# Designing a minibinder for a Burkholderia YadA-like membrane anchor

How does a small protein grip a β-sheet rich in glycine, alanine and serine? Such short side chains offer little to hold, leaving a binder to work with backbone groups, scattered hydrophobic residues and very little charge. That is the problem posed by this target, a Burkholderia trimeric autotransporter adhesin with a YadA-like C-terminal membrane anchor domain. All structures here are computed, so read every effect on binding as a prediction rather than a measurement.

Target sequence: MSFGNAATGLTRTLTNVSAGVAPTDAVNVQQLNDSLGSVRNQIEHDRRDANGGTASAVAIASLPQAPSPGTSVVAISGGSYAGQSAMAVGLSTYAGRWIFKASGSTNTRGTVAAGVGAGYAG

Starting minibinder: DLAEEMKKNGFNGGNEVMEFPSKEEMAKAARKVLDEMEEIAPSEKMKKAVRKMKKIMEKFIEAVLAS

In the 67-residue starting design, the second helix meets the target around Ser72, Met87 and Leu91, while the third runs along the hairpin from target Ala102 to Val116. Every change is in the binder, and each mutant is compared with the parent sequence, meaning the best design so far.

## Mutant 1: p.Leu2Arg/p.Phe20Arg

Binder Leu2 has no stable target contact, and Phe20 only grazes target Thr71 and Ser72. With arginine at both positions, the mutant is predicted to bind worse. Its placement on the target is uncertain, so contacts cannot explain the result.

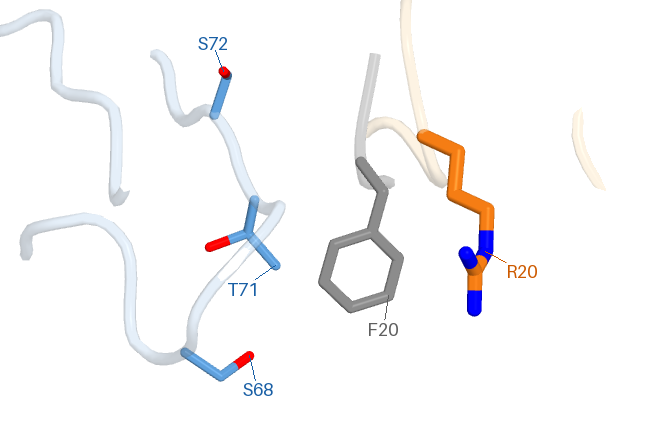
Close-up of p.Phe20Arg overlaid on the parent pose, with the old side chain gray, the new one orange, and target Ser68, Thr71 and Ser72 blue. These views use one predicted model apiece and draw its polar contacts as dashes; the text follows the consensus of the predictions, so the two can differ.

## Mutant 2: p.Gly13Asn/p.Lys45Arg

Binder Gly13 sits in a loop without a steady partner, while Lys45, in the third helix, rests against target Arg109 and Gly110. This mutant outperforms the parent sequence in silico, and both changes are carried forward.

Asn13 finds no partner either, and Arg45 keeps the lysine's contacts, with its positive charge still near target Arg109. Binder Leu2 gains contact with target Ser85. Arginines can stack despite their like charge, which might help, but neither change is tested alone.

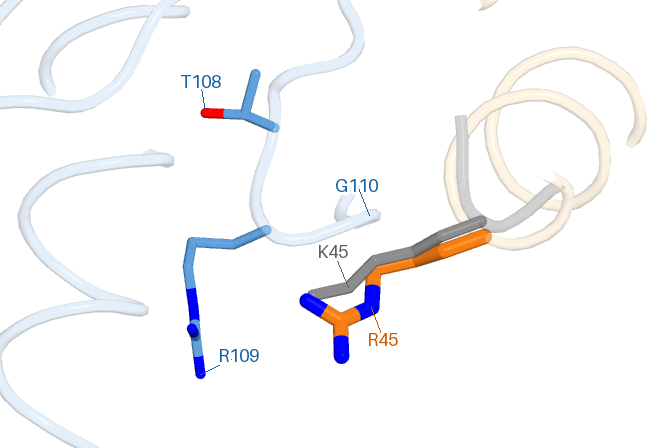
The p.Lys45Arg change beside target Thr108, Arg109 and Gly110.

## Mutant 3: p.Asn15Gln/p.Ile61Thr

Asn15, on the binder's strand, hydrogen-bonds to the backbone of target Ser62 and touches Pro64 and Ser77. Binder Ile61 leans on target Leu91. The pair of changes is predicted to impair binding.

Gln15 keeps the packing but loses the hydrogen bond, and binder Leu2 leaves target Ser85, Ala86 and Met87. The smaller, polar Thr61 only brushes Leu91, so poorer hydrophobic coverage may contribute.

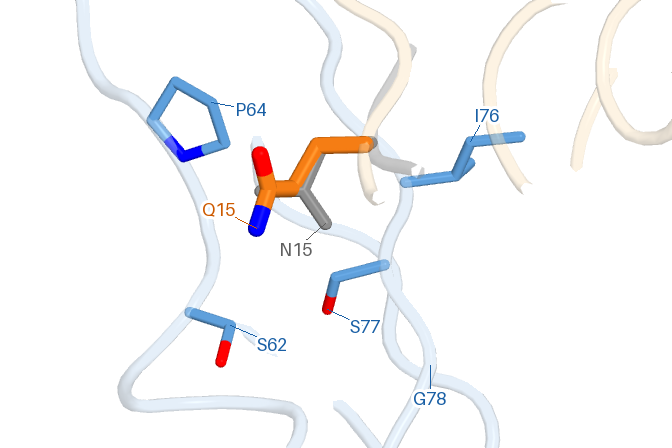
The p.Asn15Gln change near target Ser62, Pro64 and Ser77.

## Mutant 4: p.Met18Ser/p.Val64Ala

Binder Met18 meets target Val74 through both backbone hydrogen bonding and packing, while binder Val64 skims target Leu91. The mutant underperforms in silico.

Ser18 retains only the backbone bond, Ala64 has no lasting contact, and binder Met26 loses target Val73 and Leu91. Trimming both side chains probably leaves less nonpolar surface buried.

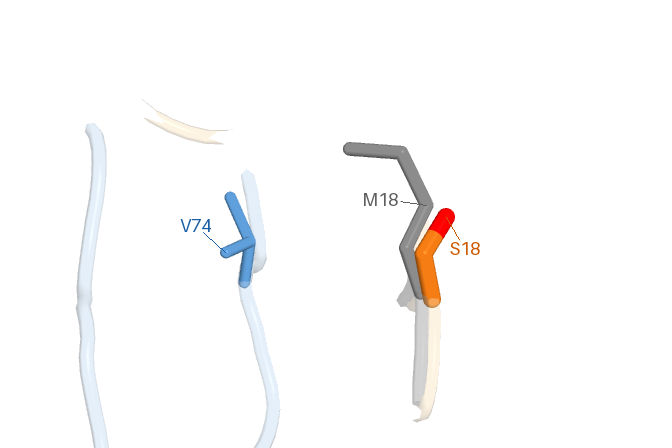
The p.Met18Ser change opposite target Val74.

## Mutant 5: p.Met53Arg/p.Ile61Pro

In the binder's third helix, Met53 spreads over target Val89, Gly104, Ser105, Thr106 and Val112, and Ile61 touches target Leu91. This mutant is predicted to bind far worse, and no reliable pose emerges. Burying a charge and putting proline in a helix are both plausible causes.

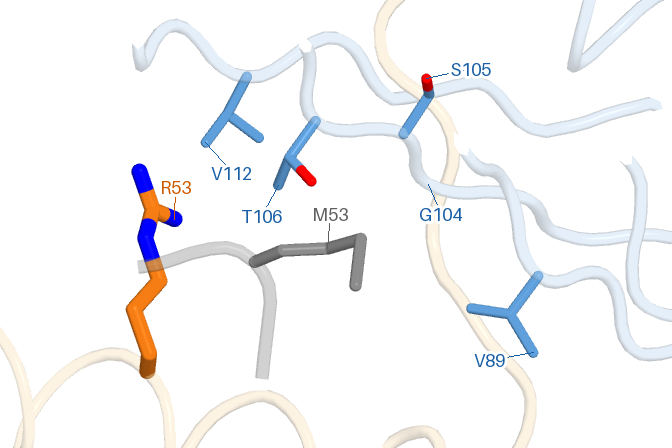
The p.Met53Arg change overlaid on the parent pose, near target Val89, Gly104 and Val112.

## Mutant 6: p.Asn15His/p.Ala49Gly

Binder Asn15 bonds to the backbone of target Ser62 and lies against Pro64 and Ser77, while binder Ala49 sits on target Thr106 and Gly110. These changes are predicted to improve binding, and both join the parent sequence.

His15 keeps the packing without the hydrogen bond, Gly49 makes only faint contacts, and binder Leu34 reaches target Val89. Binder Leu2 loses the same contacts as in mutant 3, so neither those nor the Ser62 bond appears essential. The histidine ring may suit Pro64, or glycine may let the helices settle differently.

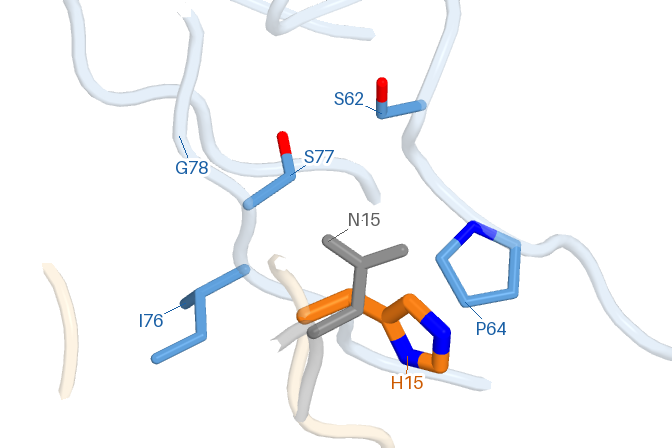
The p.Asn15His change among target Ser62, Pro64 and Ser77.

## Mutant 7: p.Phe20Leu/p.Lys52Glu

Binder Phe20 now pairs with the backbone of target Ser72 and touches Val74, and binder Lys52 lies on target Val112. Predicted binding is about the same, so the parent sequence stays.

Leu20 preserves both interactions, suggesting that the ring is dispensable. Glu52 hardly reaches Val112, while binder Val33 gains target Val89.

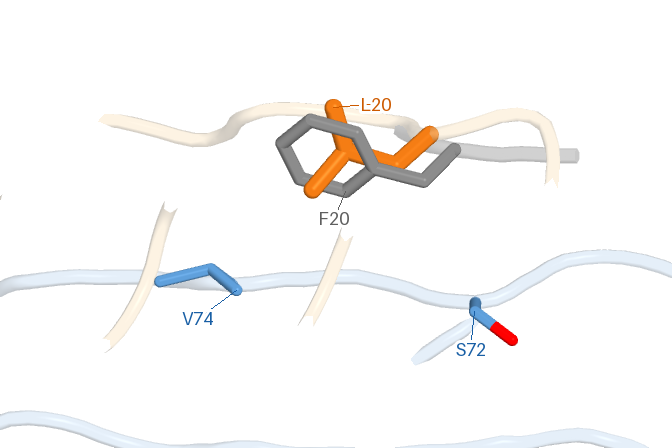
The p.Phe20Leu change beside target Ser72 and Val74.

## Mutant 8: p.Arg45Met/p.Phe60Arg

Binder Arg45 contacts target Arg109, and binder Phe60 covers target Ala102, Ala114 and Val116. In silico, the mutant underperforms by a wide margin. It cannot be placed with confidence. Arginine seems a poor match for the nonpolar patch under Phe60, although losing Arg45 could matter too.

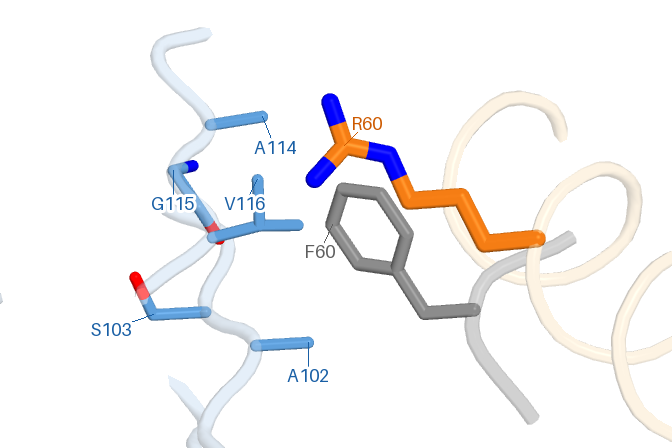
The p.Phe60Arg change overlaid on the parent pose, near target Ala102, Ala114 and Val116.

## Mutant 9: p.Phe11Val/p.Ala30Arg

Binder Phe11, in a loop, grazes target Gly78, and Ala30, in the second helix, just reaches target Val74. The changes are predicted to impair binding severely. There is no dependable pose to inspect, but a long, charged side chain may not fit where alanine faces the sheet.

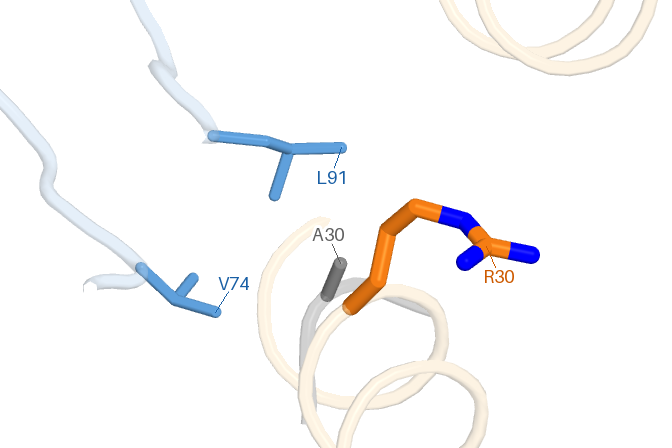
The p.Ala30Arg change overlaid on the parent pose, with target Val74 and Leu91.

## Mutant 10: p.Met18Ile/p.Ile56Trp

Binder Met18 pairs with and rests on target Val74, while binder Ile56 lightly touches target Val112 and Ala114. The mutant is predicted to bind much worse.

Ile18 keeps only the backbone bond. Trp56 spreads across target Ala102, Ser103, Ala114 and Val116, but binder Phe60 loses Ala114 and Val116, and binder Met53 loses Val112. The tryptophan may be gaining its contacts by crowding out its neighbors.

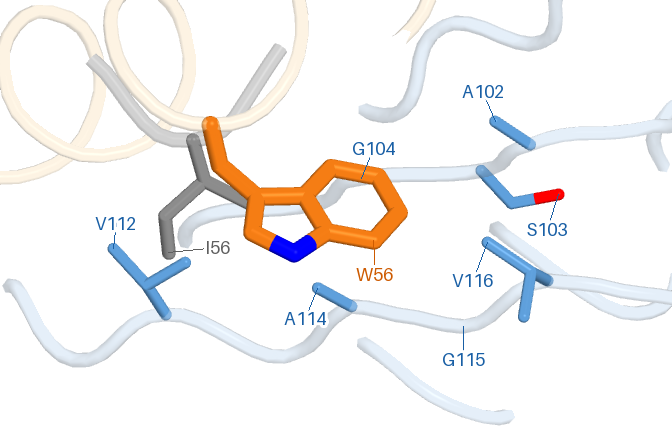
The p.Ile56Trp change over target Ala102, Ser103, Ala114 and Val116.

## Mutant 11: p.Lys7Gly/p.Phe20Asp

Lys7, in the binder's first helix, has no consistent contact, whereas Phe20 engages target Ser72 and Val74. The mutant roughly matches the parent sequence in silico and is not kept.

Asp20 pairs with the backbone of target Gly70 instead, and binder Glu16 loses its pairing with target Ile76. New packing of binder Met6 and Phe11 against Ile76 may compensate.

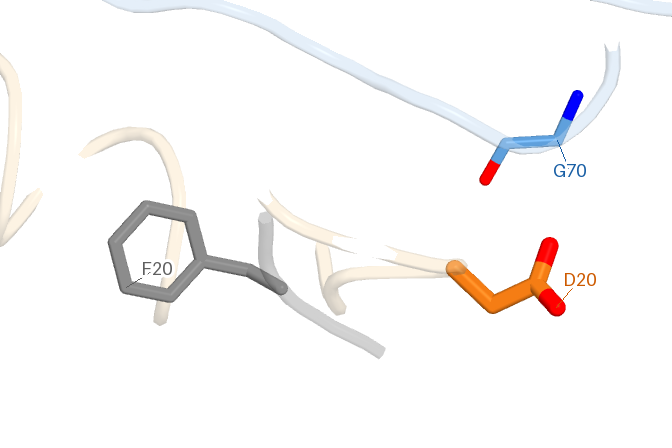
The p.Phe20Asp change near target Gly70, with the parent overlaid on the mutant's pose.

## Mutant 12: p.Glu16Trp/p.Arg45Trp

Binder Glu16 both packs against target Ile76 and bonds to its backbone, and binder Arg45 meets target Arg109. Introducing these tryptophans is predicted to impair binding greatly.

Trp16 keeps only the backbone bond, Trp45 still touches Arg109, and binder Met57 and Phe60 lose target Val89 and Ala114, respectively. The added bulk may disturb how the third helix sits.

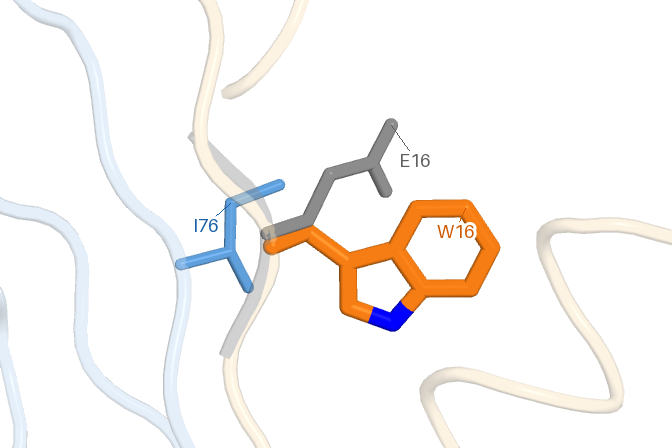
The p.Glu16Trp change next to target Ile76.

## Mutant 13: p.Val17Ala/p.Pro21Asp

Val17, on the binder's strand, touches target Pro64 and Val73, while Pro21, in the following loop, has no steady partner. This mutant is predicted to bind better and becomes the parent sequence.

Ala17 retains Pro64, and Asp21 brushes target Gly70. Binder Phe11, Glu19 and Met26 gain target Met87, Pro67 and Val74, respectively. The benefit may come from this wider adjustment, though it cannot be assigned to either change.

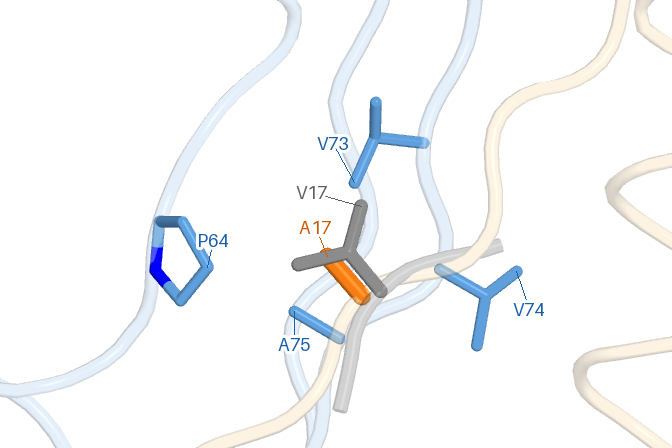
The p.Val17Ala change near target Pro64, Val73 and Ala75.

## Mutant 14: p.Glu19Gly/p.Arg45Glu

Binder Glu19 lies against target Pro67 and Val73, and binder Arg45 against target Arg109. The mutant underperforms badly in silico.

Gly19 and Glu45 make only glancing contacts, and binder Ala17 loses target Pro64. Although glutamate is opposite in charge to Arg109, no salt bridge appears. Lost packing and a more flexible strand could both contribute.

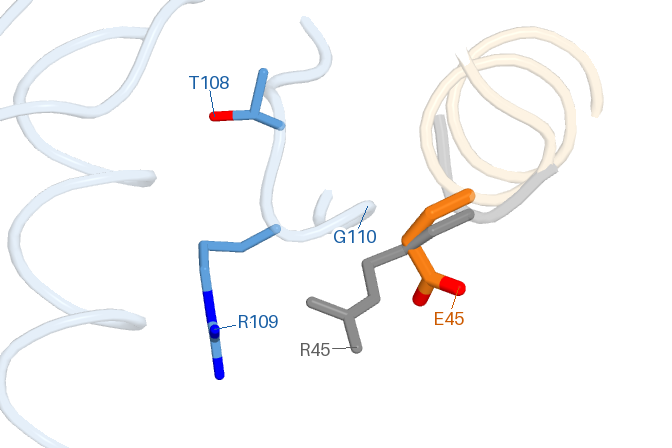
The p.Arg45Glu change beside target Thr108, Arg109 and Gly110.

## Mutant 15: p.Glu16Gly/p.Lys52Arg

Binder Glu16 pairs with and touches target Ile76, while binder Lys52 contacts target Val112. Predicted binding is essentially unchanged, and neither change is kept.

Gly16 preserves the backbone bond, and Arg52 holds Val112 while adding a hydrogen bond to the backbone of target Gly110. Either the side chain at 16 matters little or the new bond offsets its loss.

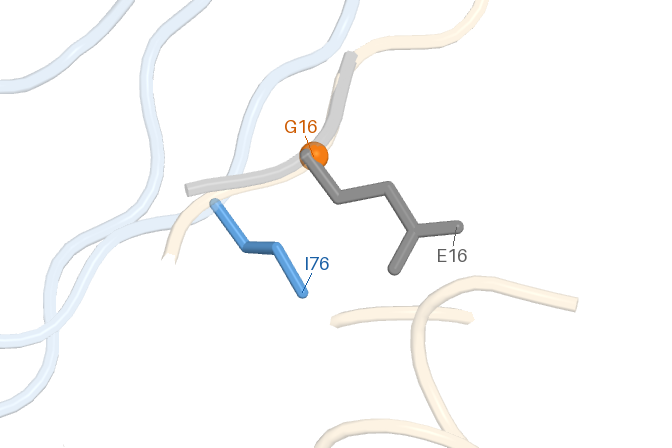
The p.Glu16Gly change opposite target Ile76.

## Mutant 16: p.Ser22Tyr/p.Met57Ile

Binder Ser22 is a loop residue with no regular contact, and Met57 reaches target Val89, Leu91 and Ser103. The mutant is predicted to bind far worse.

Tyr22 remains unengaged and Ile57 keeps the same partners, so their contacts do not explain the drop. Packing shifts at binder Met46 and Met53, hinting that the β-branched isoleucine may reposition the helix.

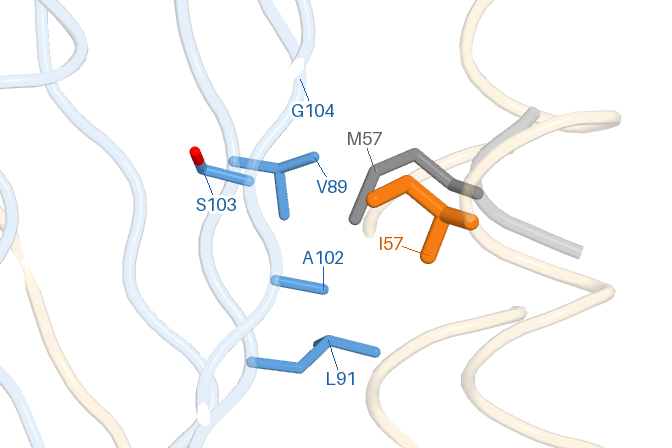
The p.Met57Ile change among target Val89, Leu91 and Ser103.

## Mutant 17: p.Ala17Tyr/p.Met53Tyr

Binder Ala17 touches target Pro64, and binder Met53 covers target Gly104, Ser105 and Val112. In silico, the mutant is about level with the parent sequence, which is retained.

Tyr17 adds target Val73 and Ala75, while Tyr53 trades Val112 for target Val89 and Thr106. Both sites seem to have room for a ring, though contacts lost by binder Met57 and Phe60 may cancel any gain.

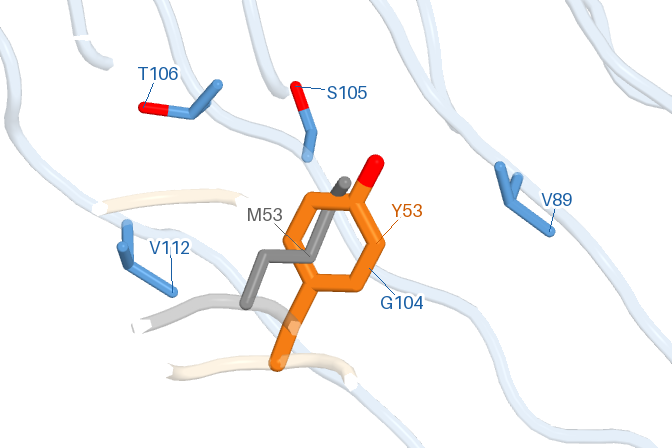
The p.Met53Tyr change over target Val89, Gly104, Ser105 and Thr106.

## Mutant 18: p.Phe20Thr/p.Met53Asn

Binder Phe20 engages target Ser72 and Val74, and binder Met53 rests on target Gly104, Ser105 and Val112. The changes leave predicted binding much as it is and are not adopted.

Thr20 keeps only the backbone pairing with Ser72. Asn53 stays on Gly104 and Ser105 and hydrogen-bonds to the latter's backbone, which may make up for reduced hydrophobic contact.

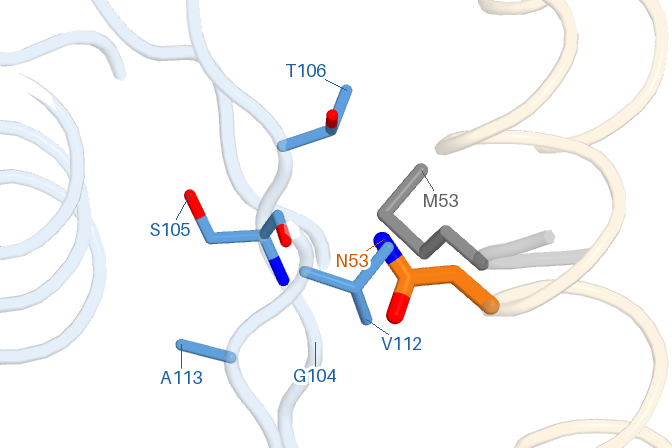
The p.Met53Asn change near target Gly104, Ser105 and Val112.

## The resulting design

The best design overall is mutant 13, which carries p.Gly13Asn/p.Asn15His/p.Val17Ala/p.Pro21Asp/p.Lys45Arg/p.Ala49Gly. It is predicted to bind far better than the starting design, and its interface is modeled with confidence.

Final sequence: DLAEEMKKNGFNNGHEAMEFDSKEEMAKAARKVLDEMEEIAPSERMKKGVRKMKKIMEKFIEAVLAS

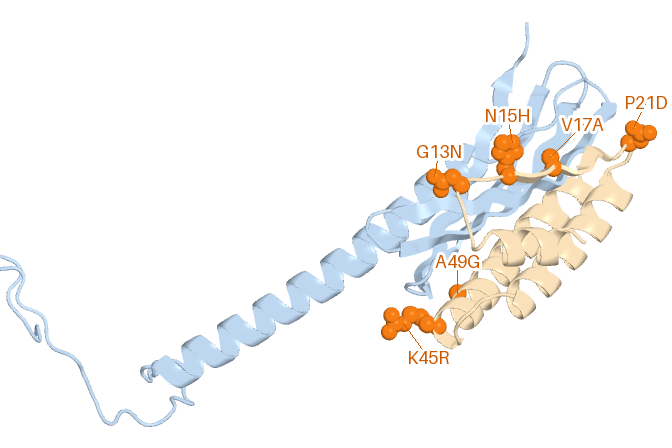
The whole final complex, with the target pale blue, the binder pale orange and the side chains that differ from the start as orange spheres.

## What this target wants from a binder

The predictions favor a binder that extends the target's sheet. Binder Glu16, Met18 and Phe20 pair through their backbones with target Ile76, Val74 and Ser72, and binder Asn12 and Gly14 continue the pairing around target Gly78 and Gly79. The best design places His15 and Ala17 against target Pro64, although tyrosine also fits at 17. Position 20 accepts leucine, threonine or aspartate, whereas Met18 and Glu19 look safer left alone.

They also favor hydrophobic cover over the sheet's face. Binder Met26 and Ala30 lie on target Val74, binder Leu34, Met37, Met46 and Met57 cover the stretch from target Met87 to Leu91, and binder Phe60 meets target Ala102 and Val116. Position 53 accommodates uncharged residues as different as methionine, tyrosine and asparagine. Arginine remains the preferred choice at 45 despite the nearby target Arg109, since every mutant replacing it is predicted to bind far worse.

The modeled results argue against arginine at binder positions 30, 53 and 60, tryptophan at 16 and 56, isoleucine at 57, and proline or threonine at 61. Because every mutant combines two changes, each of these single-position preferences is an inference.